Nanobody substitutions at a helix and strand surface of UPF0102 protein OP8BY_2147

The binder covers one side of a helix on the bacterial UPF0102 protein OP8BY_2147, together with a nearby proline-containing loop and the strand that follows it. This surface mixes aromatic and aliphatic side chains with acids and lysines. All structures and outcomes described here are computed predictions, and none has been measured.

Target sequence: MEKDKVGSLPFGRWGEDIAAEYLEKKGFRILDRHFQFHHTEIDLVAHDGQYLVFIEVKTRSSGDFGCPEEAITERKKAHLRRAAEGYLYLNQLNNIDCRFDVISILFSDGQPPAIEHLVNAFE

Starting nanobody: EVQLVESGGGLVQPGRSLTLSCAASGFSDGVVIYGWYRQAPGKQRELVAAILRDSTNYADSVKGRFTISRDNAKNSIYLQMNSLRPEDTALYYCARSELGDRDDSYSYWGQGTQVTVSS

Folding the sequences together gives this model.
């Protein structure tokens, strides 16, 4: 059986909960979750000092191909940029330093989860 | 110093219930995830349930039967196990993960408490 609750809702939101708390402990201030704009989405939007940070949260399990880090495709980067532009326009934000971060969380059987934060993962 | 002490294990008949407790001590200013893991003889240790603040996650094999909870005032984590089955027989461990910057993640484990489900 392929997709029960494991790959659909609870684990996806669970990863964002971990990421949000991780960022808050680092002094980030979470502004929005699941921001949607014209069929694009940003998992988290936050402030890190003067930066407005758009965050993609990736979750993986210990059965993955043996290559734990996947590069974000150019298509996904374009979607994230579009969503970020939408956020800026809807909130009338100008002349603000922005960046894109990736948080990767590995869920392994028999071990607690592990997290990696890639600051400024792409432009 | 982080210390985790499990209790509440024992021998029970199928269909009965047990509550496991984990007394936790030690301070952390990082992200803290508590979890219950189990290891049956000859098997790999597997996640049973985990909790981060109010958010919980369960292995498919225990959903609807087991409940993880946390009492912050007592610094205790509980696993309520209902409708126990022989395949739940295992050594149950409490674990605490502290997630920090980059590679500064740490895991702490208790000594384990045995749960045996048998007629």
């Amino acid at each position: 059986m392929e997709k029960d609750k494991v790959g659909s809702l609870p684990f996806g939101r669970w990863g964002e909960d971990i990421a949000a708390e991780y960022l808050e402990k680092k002094g980030f201030r979470i502004l929005d979750r699941h921001f949607q704009f014209h069929h694009t989405e940003i998992d988290l939007v936050a402030h890190d000092g003067q930066y407005l940070v758009f965050i993609e949260v990736k979750t993986r399990s210990s059965g993955d191909f043996g290559c734990p880090e996947e590069a974000i495709t150019e298509r996904k980067k374009a979607h994230l940029r579009r969503a970020a532009e939408g956020y800026l326009y809807l909130n009338q934000l100008n002349n603000i330093d922005c960046r894109f971060d990736v948080i990767s969380i590995l869920f392994s059987d028999g071990q607690p989860p592990a997290i990696e934060h890639l600051v400024n993962a792409f432009e | 110093e982080v210390q985790l002490v499990e209790s509440g294990g024992g021998l029970v008949q199928p269909g009965r219930s047990l509550t496991l407790s984990c007394a936790a001590s030690g301070f952390s200013d990082g992200v803290v995830i508590y979890g219950w893991y189990r290891q049956a003889p000859g098997k790999q240790r597997e996640l049973v349930a985990a909790i981060l603040r109010d958010s919980t996650n369960y292995a498919d094999s225990v959903k609807g039967r087991f409940t993880i909870s946390r009492d912050n005032a007592k610094n205790s984590i509980y696993l309520q196990m209902n409708s126990l089955r022989p395949e739940d027989t295992a050594l149950y461990y409490c674990a605490r993960s502290e997630l920090g910057d980059r590679d500064d993640s740490y895991s702490y484990w208790g000594q384990g408490t045995q749960v045996t489900v048998s007629s």

Residues are numbered sequentially along each chain, without an antibody numbering scheme. At the start, the binder's CDR1 and CDR2 loops lie along the target helix, with binder A50, L52, S55 and N57 gathered around target W14. Framework residues Y37, R45 and W109 meet the target loop from G110 to P112, while CDR3 reaches target P112, I115 and K26.

1. S105T adds a methyl group to a CDR3 serine that grazes target I115. The substitution is predicted to stabilize the complex and is carried forward. T105 brushes target P113 and A114, while binder S55 settles against target D17 and binder N57 leaves target F11. Such light contacts explain little, though the branched threonine may help set the shape of the loop.

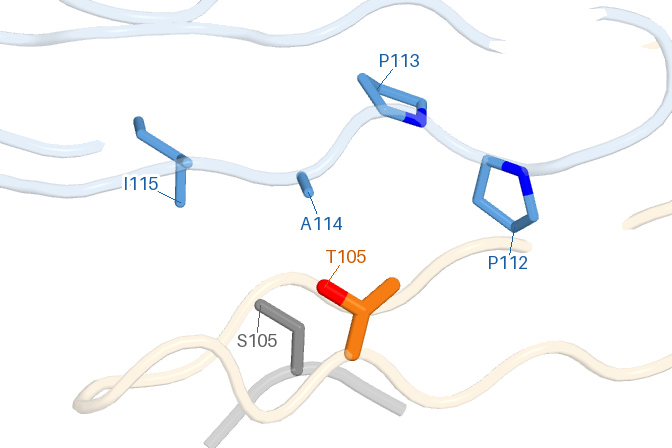
S105T is shown near target P112, P113, A114 and I115, with the old side chain gray, the new one orange and target residues blue. Only one of the repeated predictions is pictured each time, with dashes for its possible hydrogen bonds; some don't hold up in repeat predictions, and the text doesn't count them.

2. A50W puts an indole in place of the CDR2 methyl group that rests on target W14. This variant is predicted to destabilize the complex, so A50 stays. The tryptophan still meets W14 and also reaches target F107 and P113. Touching more residues does not guarantee a better fit, and the bulky ring may keep its neighbors from seating well.

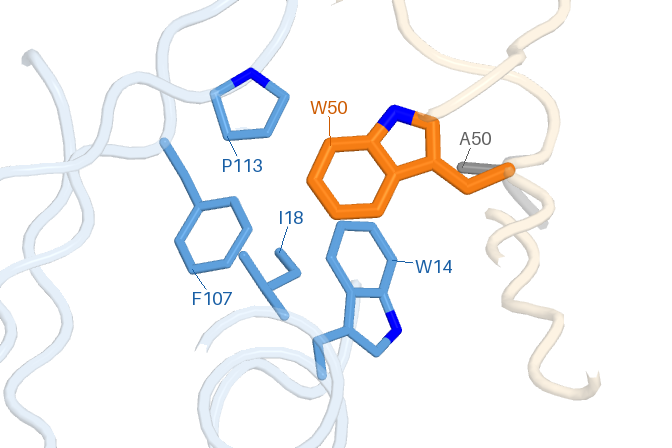
A50W is shown with target W14, I18, F107 and P113.

3. I33Q, N57F, L99Y and T105I alter all three CDRs. Binder I33 lies against target W14, I18 and P113, N57 against W14, and L99 against I115, while T105 skims P113 and A114. Together the substitutions are predicted to destabilize the complex greatly, and they are dropped. The variant cannot be placed reliably on the target. A polar glutamine in a hydrophobic patch or crowding by the new rings could be responsible, but their effects cannot be separated.

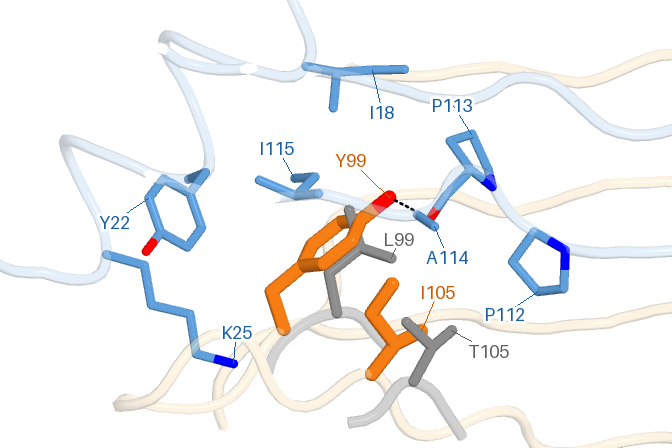
L99Y and T105I are shown with target residues including I18, Y22, P113 and I115.

4. N57R replaces the CDR2 asparagine beside target W14 with a long, positively charged side chain. The change is predicted to destabilize the complex, and N57 is retained. No dependable binding geometry emerges, so there are no new contacts to explain the result.

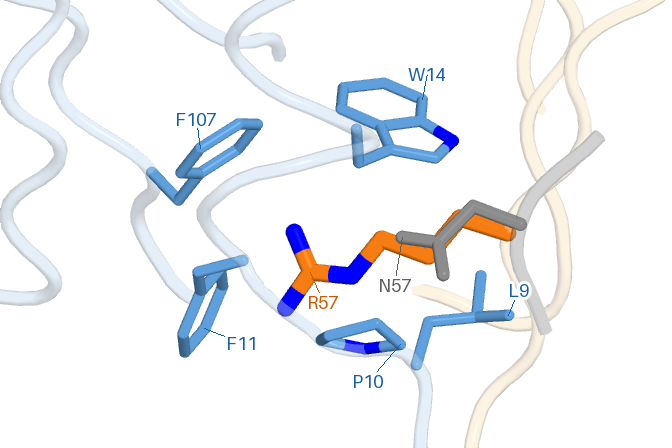
N57R is shown with target L9, P10, F11, W14 and F107.

5. G100L, D101L, R102D and S107N rework CDR3. In the best design so far, G100 lightly touches target Y22 and I115, D101 hydrogen-bonds to Y22, R102 has no lasting partner, and S107 rests on target P112. The set is predicted to stabilize the complex greatly, and all four are carried forward. L100 and L101 both make backbone hydrogen bonds to Y22, and L101 lies against target K25 and K26. D102 grazes Y22, and N107 keeps the P112 contact. The binder's unchanged D103 now bonds to Y22 through backbone and side chain and meets target E116, while binder L52 leaves target D17. The loop probably gains by organizing around the tyrosine, although this variant alone cannot assign credit to any one substitution.

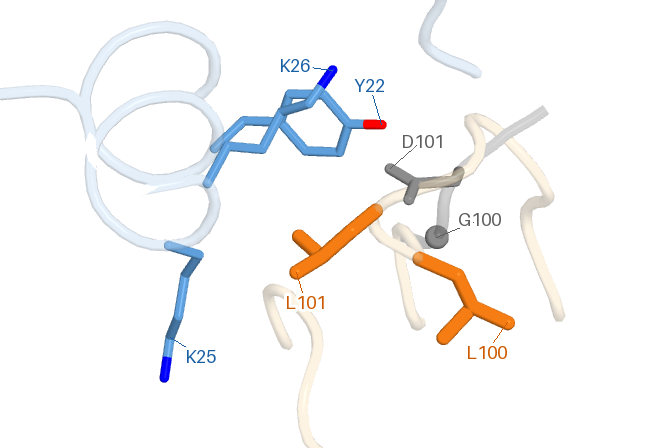
D101L and G100L are shown with target Y22, K25 and K26.

6. N57R is now made alongside the remodelled CDR3, with the asparagine still against target W14. Here it is predicted to destabilize the complex severely, and it is not kept. The arginine contacts both target F11 and W14. Arginine can interact well with aromatic rings, but it fares worse in both backgrounds, suggesting that its length or charge suits this site poorly.

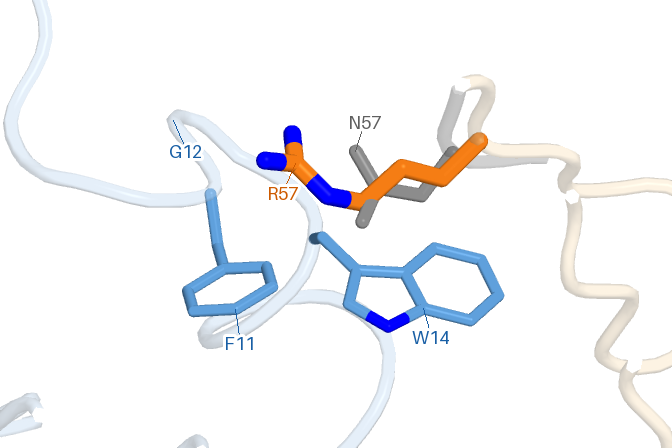
N57R is shown with target F11, G12 and W14.

7. D54T removes a negative charge from a CDR2 position with no persistent target contact. Predicted stability is essentially unchanged, and D54 remains. The threonine also stays clear of the target. Elsewhere, binder I33 gains contact with target P113 and binder L52 with target D17, while binder R53 loses its packing against target E21. Position 54 probably tolerates the exchange because it sits outside the interface.

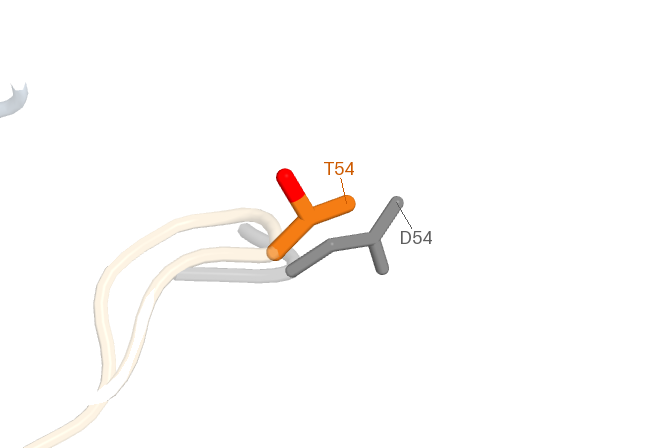
D54T is shown, with no target residue near enough to draw.

8. L101D restores the starting aspartate where leucine lies against target K25 and K26 and bonds through its backbone to target Y22. The reversal is predicted to destabilize the complex strongly, so L101 stays. The variant's position on the target is uncertain. This single substitution shows that leucine matters in the remodelled loop. An acid might seem the natural partner for lysines, but they also have long hydrocarbon stems, and covering these may be worth more than an exposed charge pair.

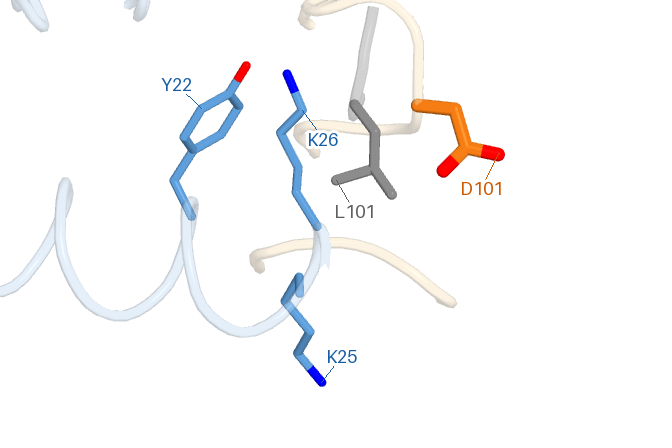
L101D is shown with target Y22, K25 and K26.

9. D29S shortens and neutralizes a CDR1 residue that only just reaches target K25. It is predicted to destabilize the complex and is discarded. Serine keeps the same glancing contact, so packing does not explain the difference. The aspartate may supply a longer-range attraction to the lysine.

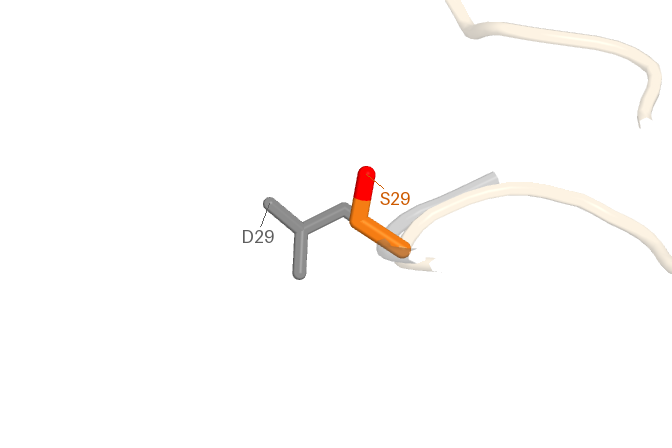
D29S is shown, with no target residue close enough to appear.

10. L100I exchanges leucine for its isomer at a CDR3 position whose backbone bonds to target Y22. This is predicted to destabilize the complex greatly, and L100 is kept. No trustworthy arrangement of the two proteins is found. Isoleucine branches right next to the backbone, which may hinder the conformation needed for that hydrogen bond.

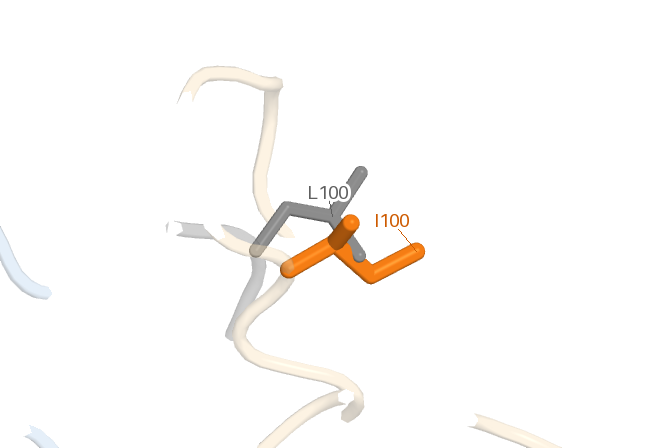
L100I is shown, with no target residue within drawing range.

11. S97T, L101D, D103E and T105S all fall in CDR3. S97 rests on target P112, L101 engages Y22, K25 and K26, and T105 skims P113 through I115. D103 bonds to target Y22 and the backbone of H117, and lies against E116 and H117. The combination is predicted to destabilize the complex sharply and is set aside. Its contacts cannot be assigned with confidence. L101D was very costly alone, so the result says little about the other three.

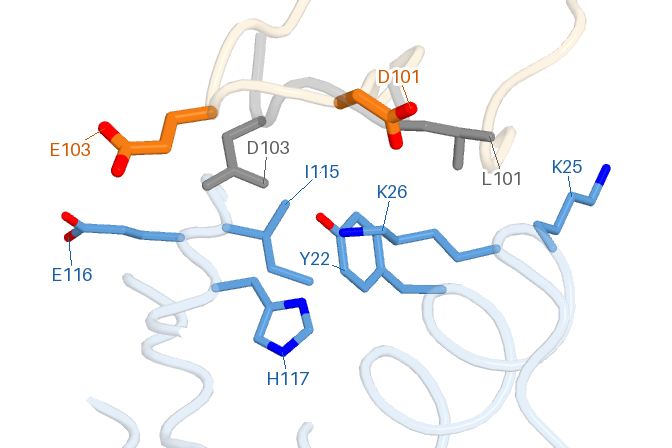
D103E and L101D are shown with target Y22, K25, K26, I115, E116 and H117.

12. D104T replaces a CDR3 aspartate that has no regular contact with the target. The variant is predicted to stabilize the complex and becomes the best design so far. Threonine finds no lasting partner either, and a salt bridge between binder R53 and target E24 disappears, so the contacts do not account for the gain. Removing one of three consecutive acids may ease repulsion within the loop.

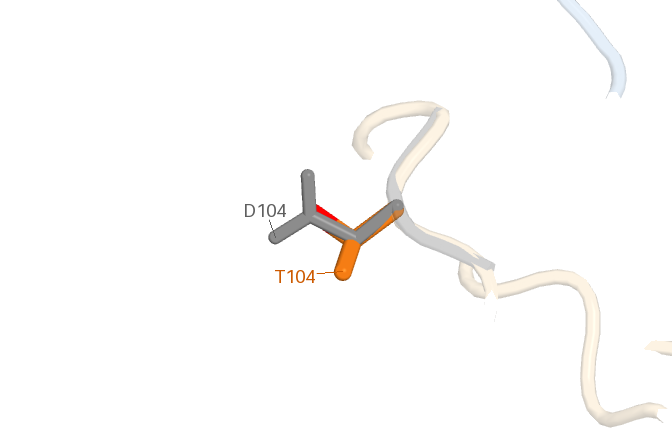
D104T is shown, with no target residue near enough to include.

13. L99F places an aromatic ring where a CDR3 leucine nestles against target Y22 and I115. It is predicted to destabilize the complex greatly, leaving L99 in place. Phenylalanine keeps both contacts and adds target P113 and A114, but binder L100, L101 and D103 all lose their backbone hydrogen bonds to Y22. The larger ring seems to gain packing at the expense of the loop's alignment.

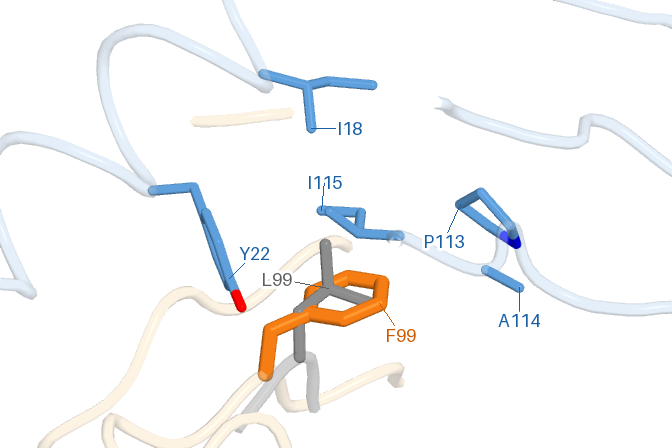
L99F is shown with target I18, Y22, P113, A114 and I115.

14. D29L, D103G, T105S and N107D come together. Beforehand, D29 grazes target K25, D103 links target Y22 with E116 and H117, T105 brushes P113 through I115, and N107 sits on P112. This variant is predicted to destabilize the complex severely and is dropped. G103 keeps only a faint touch on Y22, S105 has no consistent contact, and L29 and D107 retain the old partners. Binder L52 and S55 leave target W14 and L100 loses its bond to Y22, although R53 regains the salt bridge to target E24. Losing the D103 side chain is a plausible cause, but it is not tested alone.

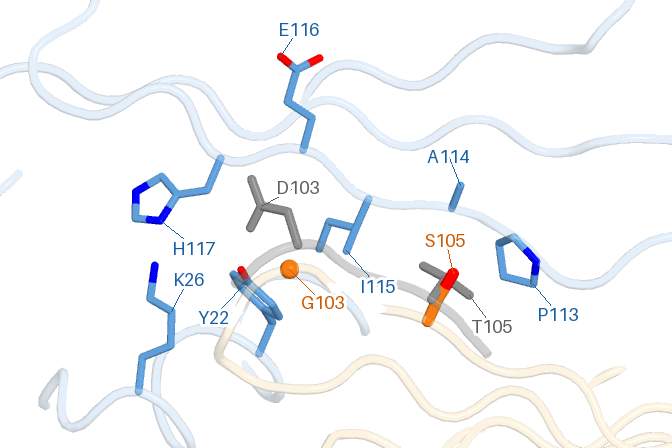
D103G and T105S are shown with target residues including Y22, P113, I115, E116 and H117.

15. V31K, L99V, D102E and D103E change four binder residues around target Y22. V31 also meets target E21, L99 meets I115, and D103 reaches E116 and H117, whereas D102 merely grazes the tyrosine. The substitutions are predicted to destabilize the complex strongly, and none is kept. The binding geometry is too uncertain to interpret. Changing side-chain lengths all around Y22 may disrupt a closely fitted site.

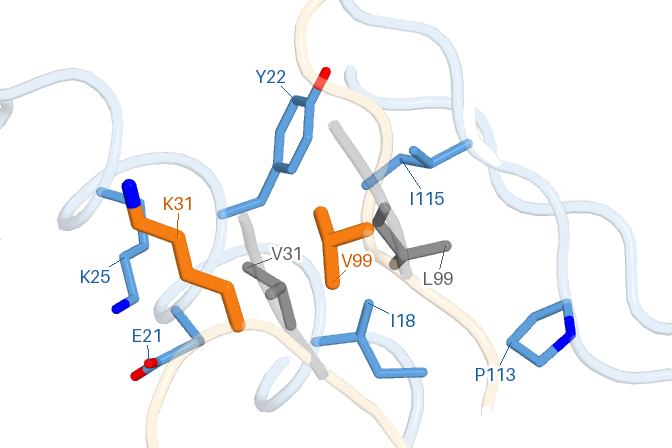
V31K and L99V are shown with target I18, E21, Y22, K25, P113 and I115, with the variant laid onto the earlier design's pose.

16. L101D, D102R, T104D and T105S return four CDR3 positions to their starting residues. L101 covers target Y22, K25 and K26, D102 brushes Y22, T104 has no stable partner, and T105 skims P113 through I115. Reverting them is predicted to destabilize the complex greatly, so the best design so far stands. D101 forms a salt bridge with target K26 and R102 meets target E116, while D104 and S105 hold no contact. The binder shifts, S55 leaves target W14, and Y22 loses both its packing with L99 and its bond to the D103 backbone. The salt bridge apparently cannot make up for the disturbed fit.

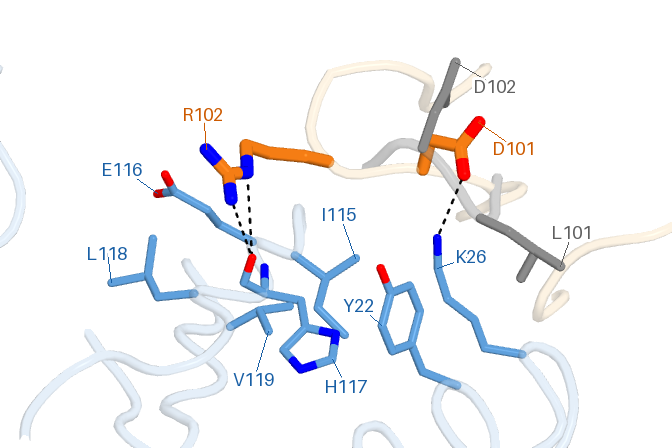
L101D and D102R are shown with target residues including Y22, K26, E116 and H117.

The best design overall is variant 12, which carries G100L, D101L, R102D, D104T, S105T and S107N, all in CDR3. These substitutions are predicted to stabilize the complex greatly relative to the start, and the interface is modelled with moderate confidence.

Final nanobody: EVQLVESGGGLVQPGRSLTLSCAASGFSDGVVIYGWYRQAPGKQRELVAAILRDSTNYADSVKGRFTISRDNAKNSIYLQMNSLRPEDTALYYCARSELLLDDTTYNYWGQGTQVTVSS

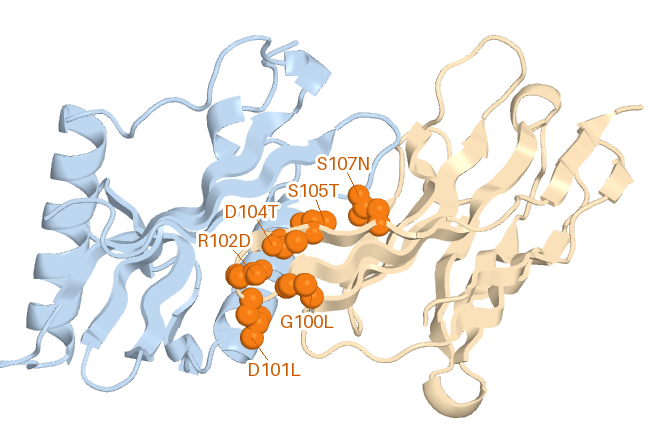
The whole final complex is shown with the target pale blue, the binder pale orange and the side chains that differ from the start as orange spheres.

Against this target, the predictions favor a CDR3 that surrounds target Y22 with backbone hydrogen bonds from binder positions 100, 101 and 103. Leucine is preferred over phenylalanine at 99, over isoleucine at 100, and over aspartate at 101, where it covers target K25 and K26. Binder D103 ties Y22 to the target strand, though it is only ever replaced alongside other residues. Threonine is favored at 104 and 105, and aspartate at 29, despite little direct contact.

Beside target W14, the predictions favor a small alanine at binder position 50 and a neutral asparagine at 57. The rest of the modelled interface relies on hydrophobic V31, I33 and L52 along the target helix, S55 and R53 pairing with target D17 and E21, and framework Y37, R45 and W109 on the target loop, none of them varied alone. The changes to avoid are tryptophan at 50, arginine at 57, an acid at 101, and extra bulk or branching that may pull the CDR3 backbone away from Y22.